# Tuning a nanobody against a CENP-V/GFA protein

The target, a CENP-V/GFA domain-containing protein from Erythrobacteraceae: MTQDLAISCSCGTVTGTLHDVGPDEGDRLVCYCSDCRDFIRVLGRAGDVLDDHGGNSVYQTRVAKLELHTGADMLSTLHMTDKPTTRWYASCCNTPFFNTLARAKPPFLSVNTACCDKSRVDAVLGPPKGQFLAEEAEPPIENPKTVSMFKLARGFIPRLLRDVISGDWKKSPLFDPETKEPIASPRRVSPEERATLGEA

The starting nanobody: QVQLQESGGGLVQPGGSLRLSCAASGSFSIFNVMGWYRQVPGKERELVATITASGTPVFADSARGRFTISRGNAKNTVYLQMNNLKPEDTAVYYCWSMDFFRNPEETWGQGTQVTVSS

Folding the sequences together gives this model.
């Protein structure tokens, strides 16, 4: 069973829909990696987005599932490292939305469930399939239910290949259809800025 | 840094068959996908067929039923068997690879000409 799932920023300016999503159309997980945690710290949203162990609830899916309705001009991007992972947030209220690759192809999309309709997210997406990089949790998790990158990739690679073959990767609200560049230019968070996040 | 080398192209009569080979060298992750694109002059390259590291094939509609794709014993060689060839299959065929694990960049071979004509 698949259903549409509304997404919005905290202040309501940025809105959209994830179309036809569910437990078999993507992978919900909790990510404990320090890059994902520090992204939320840069936004000043650690207190209400991160769980008690510093994790993010995310749903890995495809950009073709995403429609933006309002407020796309308020989306901003940043990089936490020199890696090409592009992190998307609503600049009006610092709500985290997405992680993507630097380019539209392949059309990977990780959605932070902090932007999802909280009344429906668990019913639509199902429970998290596991805890990714649980060894990086702060504080540590006892007996984590881990999930590996290899297991996750076996789920998302075939889904992304279908989009590559069909051309659906070109239908993206996050990348300009002519230039293929993100609709917002990423800011790089310096190592110096990042080092101060645990001090504040 | 995967390097790709195609072989097996040539001239064939309509209704005939060809088998293209692509040998890959360099480092390969289990998440690497290989496949074949083709290009008619003046048009964009179009995907024909792909195969995952585990051997799962995916085809474009134009190839379904006439073409098959497989991996060799060493897993670093990919074969495209093209049967019942038609003049519209005439193109340069490119081996293609994408690494989904580290940094999803496309890798291309140099191409091999397939010509279907009497």
């Amino acid at each position: 069973m698949t259903q549409d799932l509304a997404i919005s920023c905290s202040c309501g300016t940025v809105t959209g829909t994830l179309h036809d999503v569910g437990p078999d159309e993507g992978d919900r997980l909790v990510c404990y990696c320090s890059d994902c945690r520090d992204f939320i710290r840069v936004l000043g949203r650690a207190g209400d987005v991160l769980d008690d162990h510093g994790g993010n609830s995310v749903y890995q899916t495809r950009v073709a599932k995403l429609e933006l309705h309002t407020g796309a001009d308020m989306l901003s991007t940043l990089h936490m490292t020199d890696k090409p992972t592009t992190r998307w947030y609503a600049s009006c209220c610092n709500t985290p939305f997405f992680n993507t690759l630097a380019r539209a192809k392949p059309p990977f999309l990780s959605v932070n469930t902090a932007c999802c309709d909280k009344s429906r997210v668990d019913a639509v997406l199902g429970p998290p399939k596991g805890q990714f990089l649980a060894e990086e949790a702060e504080p540590p998790i006892e007996n984590p239910k881990t999930v590996s990158m290899f297991k996750l990739a076996r789920g998302f690679i075939p889904r992304l290949l279908r989009d590559v073959i069909s051309g659906d990767w070109k239908k993206s609200p996050l990348f300009d259809p002519e230039t293929k560049e993100p609709i917002a230019s990423p800011r790089r968070v310096s190592p110096e800025e990042r080092a101060t996040l645990g001090e504040a | 840094q995967v390097q790709l080398q195609e072989s097996g192209g040539g001239l064939v009569q309509p209704g005939g068959s060809l088998r293209l080979s692509c040998a890959a060298s360099g480092s390969f992750s289990i998440f690497n996908v290989m496949g074949w694109y083709r290009q008619v002059p003046g048009k964009e390259r179009e995907l024909v067929a792909t195969i995952t590291a585990s051997g799962t094939p995916v085809f474009a509609d134009s190839a379904r039923g006439r073409f098959t794709i497989s991996r060799g014993n060493a897993k670093n060689t990919v074969y495209l068997q093209m049967n019942n060839l038609k003049p519209e299959d005439t193109a340069v065929y490119y081996c293609w690879s994408m690494d989904f694990f580290r940094n999803p960049e496309e890798t291309w071979g140099q191409g091999t000409q397939v010509t279907v004509s009497s």

The site is a largely hydrophobic helical stretch of the target, from Met149 to Lys170, plus a loop carrying Lys105 and Pro106. Numbering is sequential along each chain, with no antibody scheme. Every structure and outcome here is computed, with nothing measured in a lab.

## 1. P104R

The binder's CDR3 Pro104 rests on the target's Leu101 and Pro106. Does P104R help, hurt or do neither?

It hurts predicted binding. No reliable pose emerges, so the reason is uncertain, but a flexible, charged arginine may suit this nonpolar spot poorly.

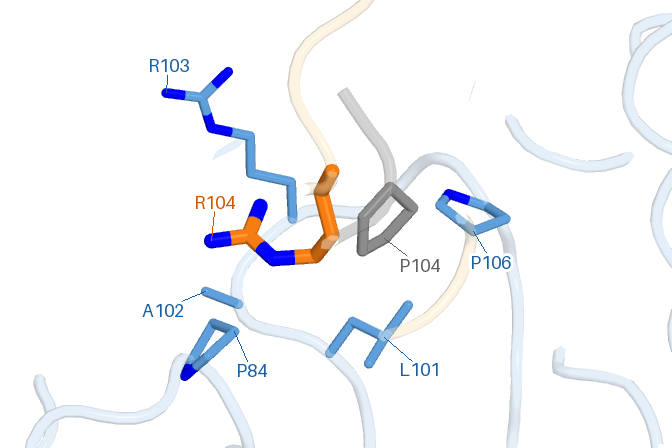
P104R near target Leu101, Arg103 and Pro106, with the old side chain gray, the new one orange and the target's residues blue. Dashes in these pictures mark polar contacts in a single prediction; the discussion ignores those that don't recur across predictions.

## 2. V33I

Val33 in CDR1 touches the target's Leu161. Is V33I a gain or a loss?

A large predicted loss. The binder can no longer be placed with confidence, perhaps because there is no room for an extra carbon.

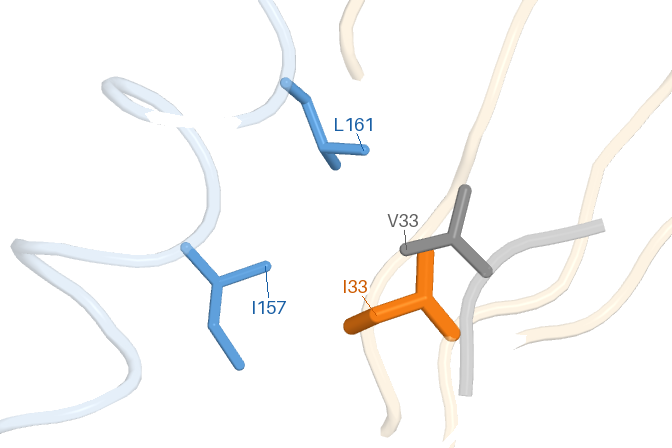
V33I beside target Ile157 and Leu161.

## 3. F31L

Phe31 in CDR1 lies against the target's Phe150, Ala153 and Ile157. Is binding lost with F31L?

No, predicted binding is preserved. Leucine moves to target Met149, while binder Ser54 and Val58 pick up contacts that may compensate. The baseline, our best design so far, keeps Phe31.

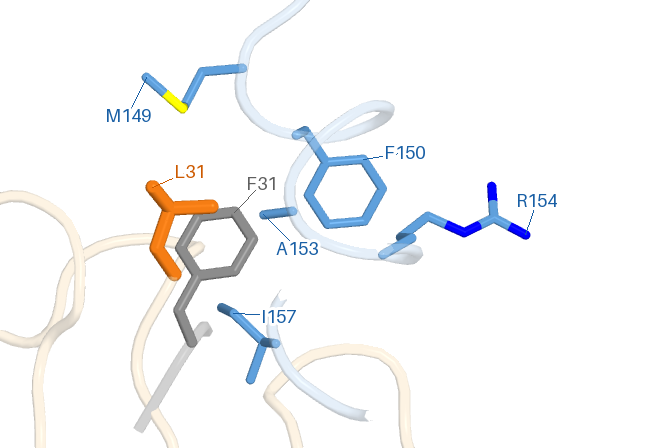
F31L among target Met149, Phe150, Ala153 and Ile157.

## 4. P57R

Pro57 in CDR2 has no steady contact with the target. If we introduce P57R, does binding go down?

No, it is predicted to go up, and P57R joins the baseline. Arginine makes no steady contact either, but its neighbours Thr56 and Val58 now reach target Pro158 and Leu161, respectively. Removing proline's backbone constraint may let the loop settle closer.

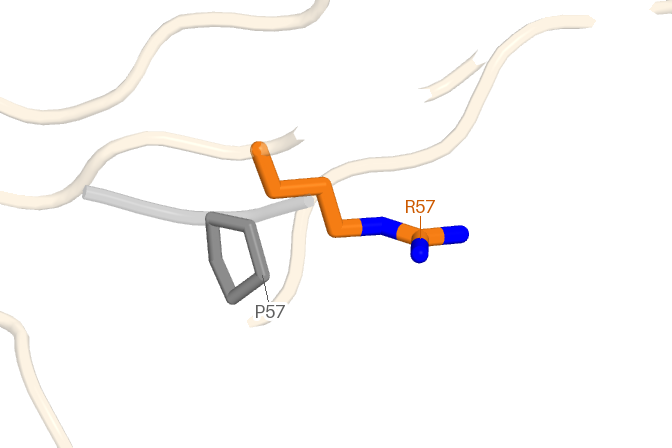
P57R, with no target residue close enough to draw.

## 5. V58D

Val58 in CDR2 sits on the target's Leu161 and Ile165. Would you expect V58D to destabilise the complex?

Yes, the predicted complex is greatly destabilised. Aspartate keeps only Ile165, and binder Glu44 loses its salt bridge to target Lys170. Pressing a charge against hydrocarbon is probably costly.

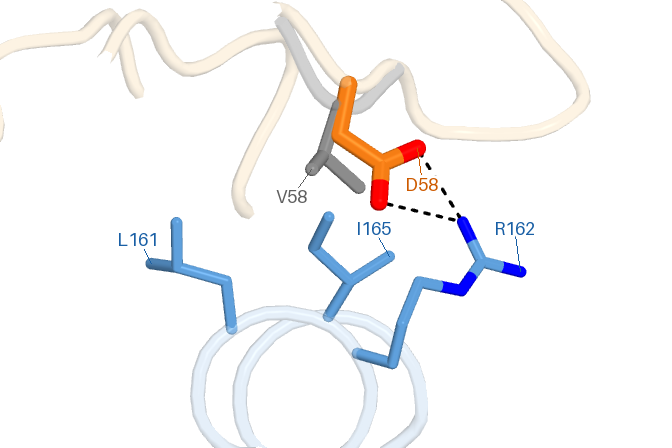
V58D against target Leu161, Arg162 and Ile165.

## 6. F59W

Phe59 in CDR2 only grazes the target's Ile165. How does F59W rate?

It is neutral in the prediction, so Phe59 stays. Tryptophan finds no steady partner. Binder Phe100 gains target Val164 while polar links to target Lys105 and Lys170 disappear, shifts that may cancel out.

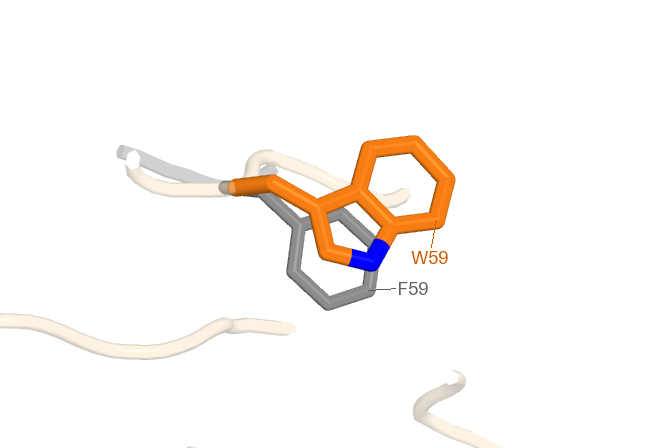
F59W, with no target residue within drawing range.

## 7. F100Y

Phe100 in CDR3 nestles among the target's Pro106, Ile157, Leu160 and Leu161. Does F100Y bring a gain or a loss?

A heavy predicted loss, with no trustworthy pose. Tyrosine adds only a hydroxyl, but this greasy pocket may offer it neither space nor a hydrogen-bond partner.

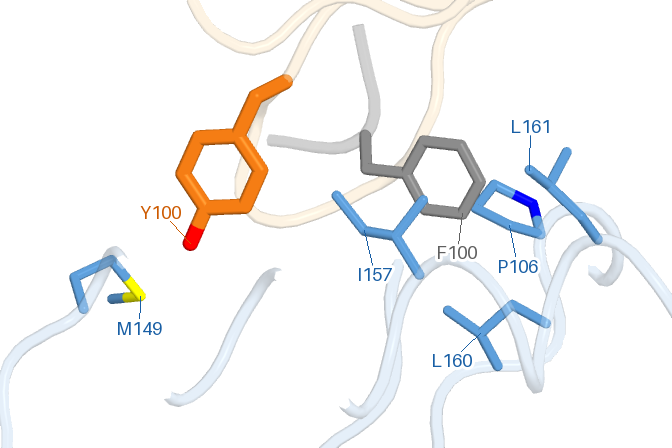
F100Y laid onto the earlier design's pose, near target Pro106, Ile157, Leu160 and Leu161.

## 8. S54F

Ser54 in CDR2 touches the target's Phe150. Does S54F cost any binding?

No, predicted binding improves, and S54F joins P57R in the baseline. The ring covers target Phe150, Ala153 and Arg154, and binder Val58 also reaches target Arg162. Phenylalanine probably buries helix surface that serine leaves open.

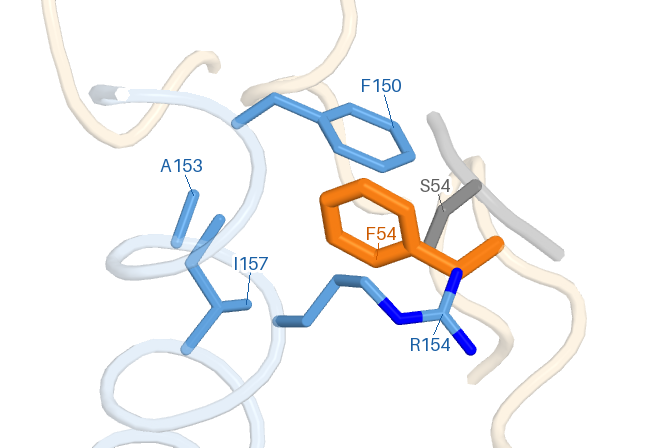
S54F beside target Phe150, Ala153 and Arg154.

## 9. F54G

The binder's Phe54 now spans target Phe150, Ala153 and Arg154. If we introduce F54G, does binding fall?

Yes, it is predicted to drop steeply. Glycine merely brushes Arg154, and binder Phe101 loses target Met149. Removing the side chain likely uncovers the patch and may loosen the loop.

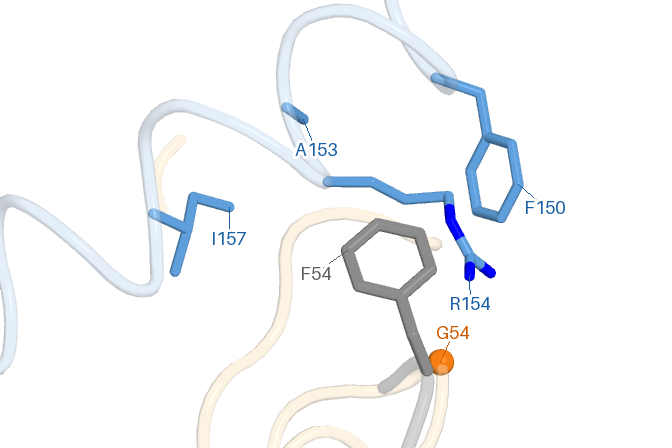
F54G facing target Phe150, Ala153 and Arg154.

## 10. F100L

The binder's Phe100 bridges target Pro106 and the helical Ile157, Leu160 and Leu161. Should we expect F100L to destabilise the complex?

Yes, the modelled complex is less stable. Leucine keeps Pro106 and Leu160 but trades Ile157 and Leu161 for target Leu101 and Phe156. Binder Glu105 gains a salt bridge to target Arg103, which does not make up the difference. The pocket seems to need phenylalanine's shape as well as its hydrophobicity.

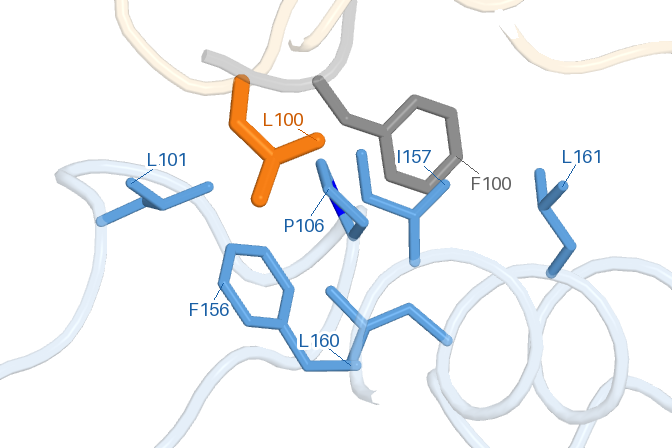
F100L among target Leu101, Pro106, Phe156, Ile157, Leu160 and Leu161.

## 11. P104L

In the current baseline, the binder's Pro104 touches target Pro106. Is P104L helpful, harmful or neutral?

It is predicted to be very harmful. Leucine adds contacts with target Leu101 and Arg103, but binder Tyr37 loses its hydrogen bond to target Lys105, and binder Leu47 and Met98 lose packing. Since arginine also fares poorly here, proline's role may be to hold CDR3 in shape.

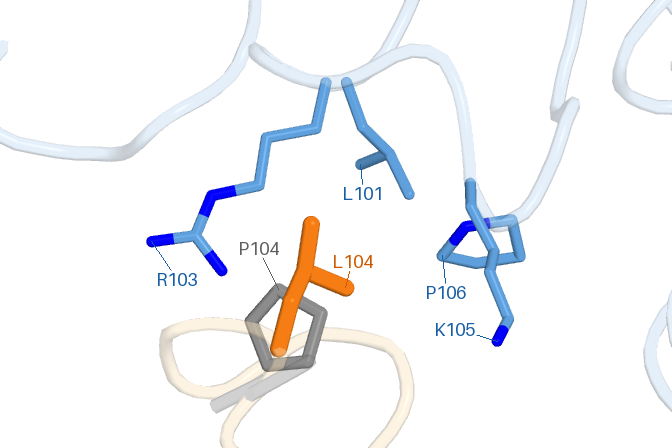
P104L near target Leu101, Arg103, Lys105 and Pro106.

## 12. E105D

Glu105 in CDR3 makes glancing contact with the target's Arg103. Would you call E105D a gain or a loss?

A predicted loss. Aspartate keeps the charge but has no steady target contact. Its shorter reach may matter, though so faint a contact explains little.

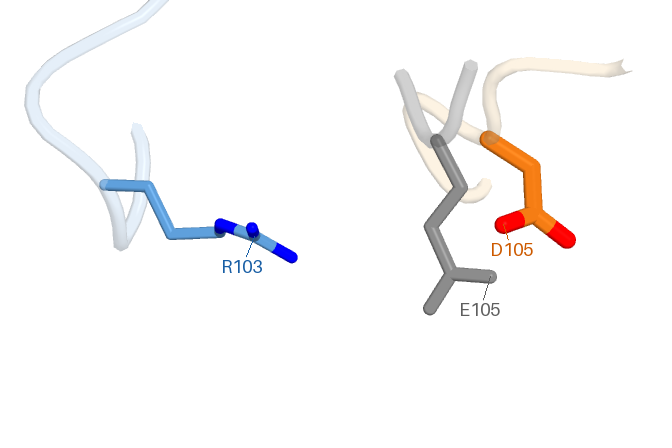
E105D near target Arg103.

## 13. F54D

The binder's Phe54 lies across target Phe150, Ala153 and Arg154. Is binding lost with F54D?

Yes, predicted binding declines. Aspartate forms a salt bridge with Arg154 but gives up Phe150 and Ala153. An exposed charge pair is apparently worth less than the ring's packing.

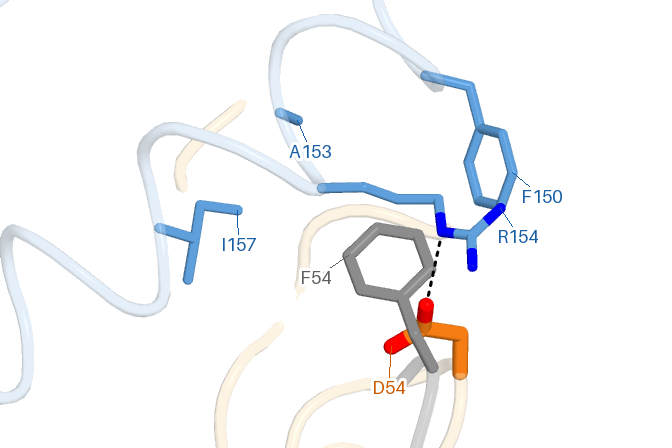
F54D beside target Phe150, Ala153 and Arg154.

## 14. F54L

Again we start from binder Phe54 on target Phe150, Ala153 and Arg154. With F54L, does binding go down?

Yes, it drops in the prediction. Leucine holds Phe150 and Arg154 but misses Ala153, suggesting that a broad, flat ring covers this surface better.

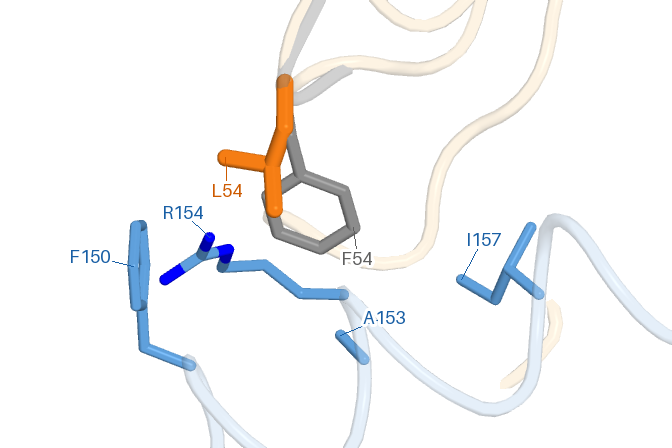
F54L against target Phe150, Ala153 and Arg154.

## 15. F100Y with Phe54 in place

The binder's Phe100 still contacts target Pro106, Ile157, Leu160 and Leu161. Would F100Y destabilise the complex now that the baseline carries S54F?

Yes, the predicted destabilisation is again large, and no dependable pose is found. Better packing in CDR2 does not seem to offset a hydroxyl in this pocket.

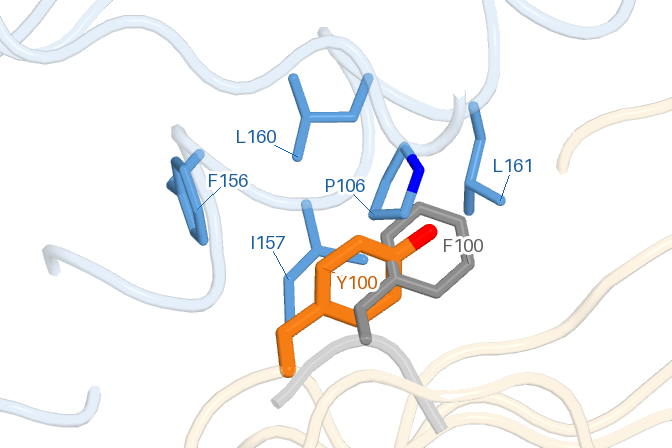
F100Y near target Pro106, Phe156, Ile157, Leu160 and Leu161.

## What this target wants

The best design carries the mutations S54F and P57R. It is predicted to bind far better than the start, with moderate confidence in the modelled interface.

Its sequence: QVQLQESGGGLVQPGGSLRLSCAASGSFSIFNVMGWYRQVPGKERELVATITAFGTRVFADSARGRFTISRGNAKNTVYLQMNNLKPEDTAVYYCWSMDFFRNPEETWGQGTQVTVSS

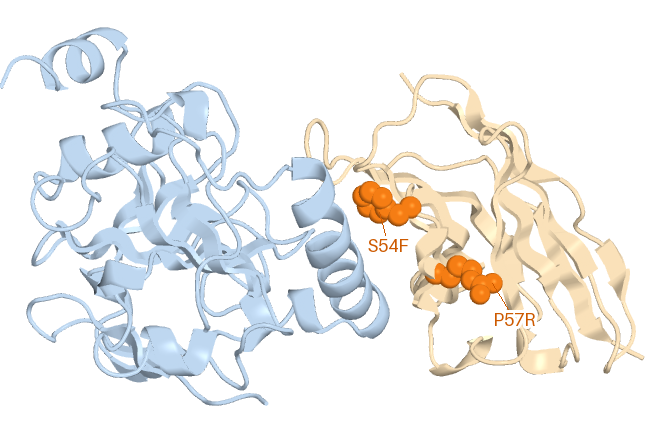
The whole final complex, with the target pale blue, the binder pale orange and side chains that differ from the start as orange spheres.

The predictions favor closely fitted hydrophobic side chains along the target's helical face. On the binder, that means Phe100 between target Pro106 and Leu161, Phe54 over target Phe150, Ala153 and Arg154, and valines at 33 and 58 against target Leu161. They also favor arginine over proline at binder position 57, along with keeping Pro104 and Glu105. Binder positions 31 and 59 tolerate leucine and tryptophan, respectively.

Polar contacts flank this core: binder Tyr37 and Glu106 meet target Lys105, and binder Glu44 meets target Lys170, though none of these is tested by mutation.

The predictions argue against aspartate at binder positions 54 or 58, smaller side chains at 54 or 100, and replacing Pro104. Even small additions can be costly, as with isoleucine at 33 or a hydroxyl on Phe100.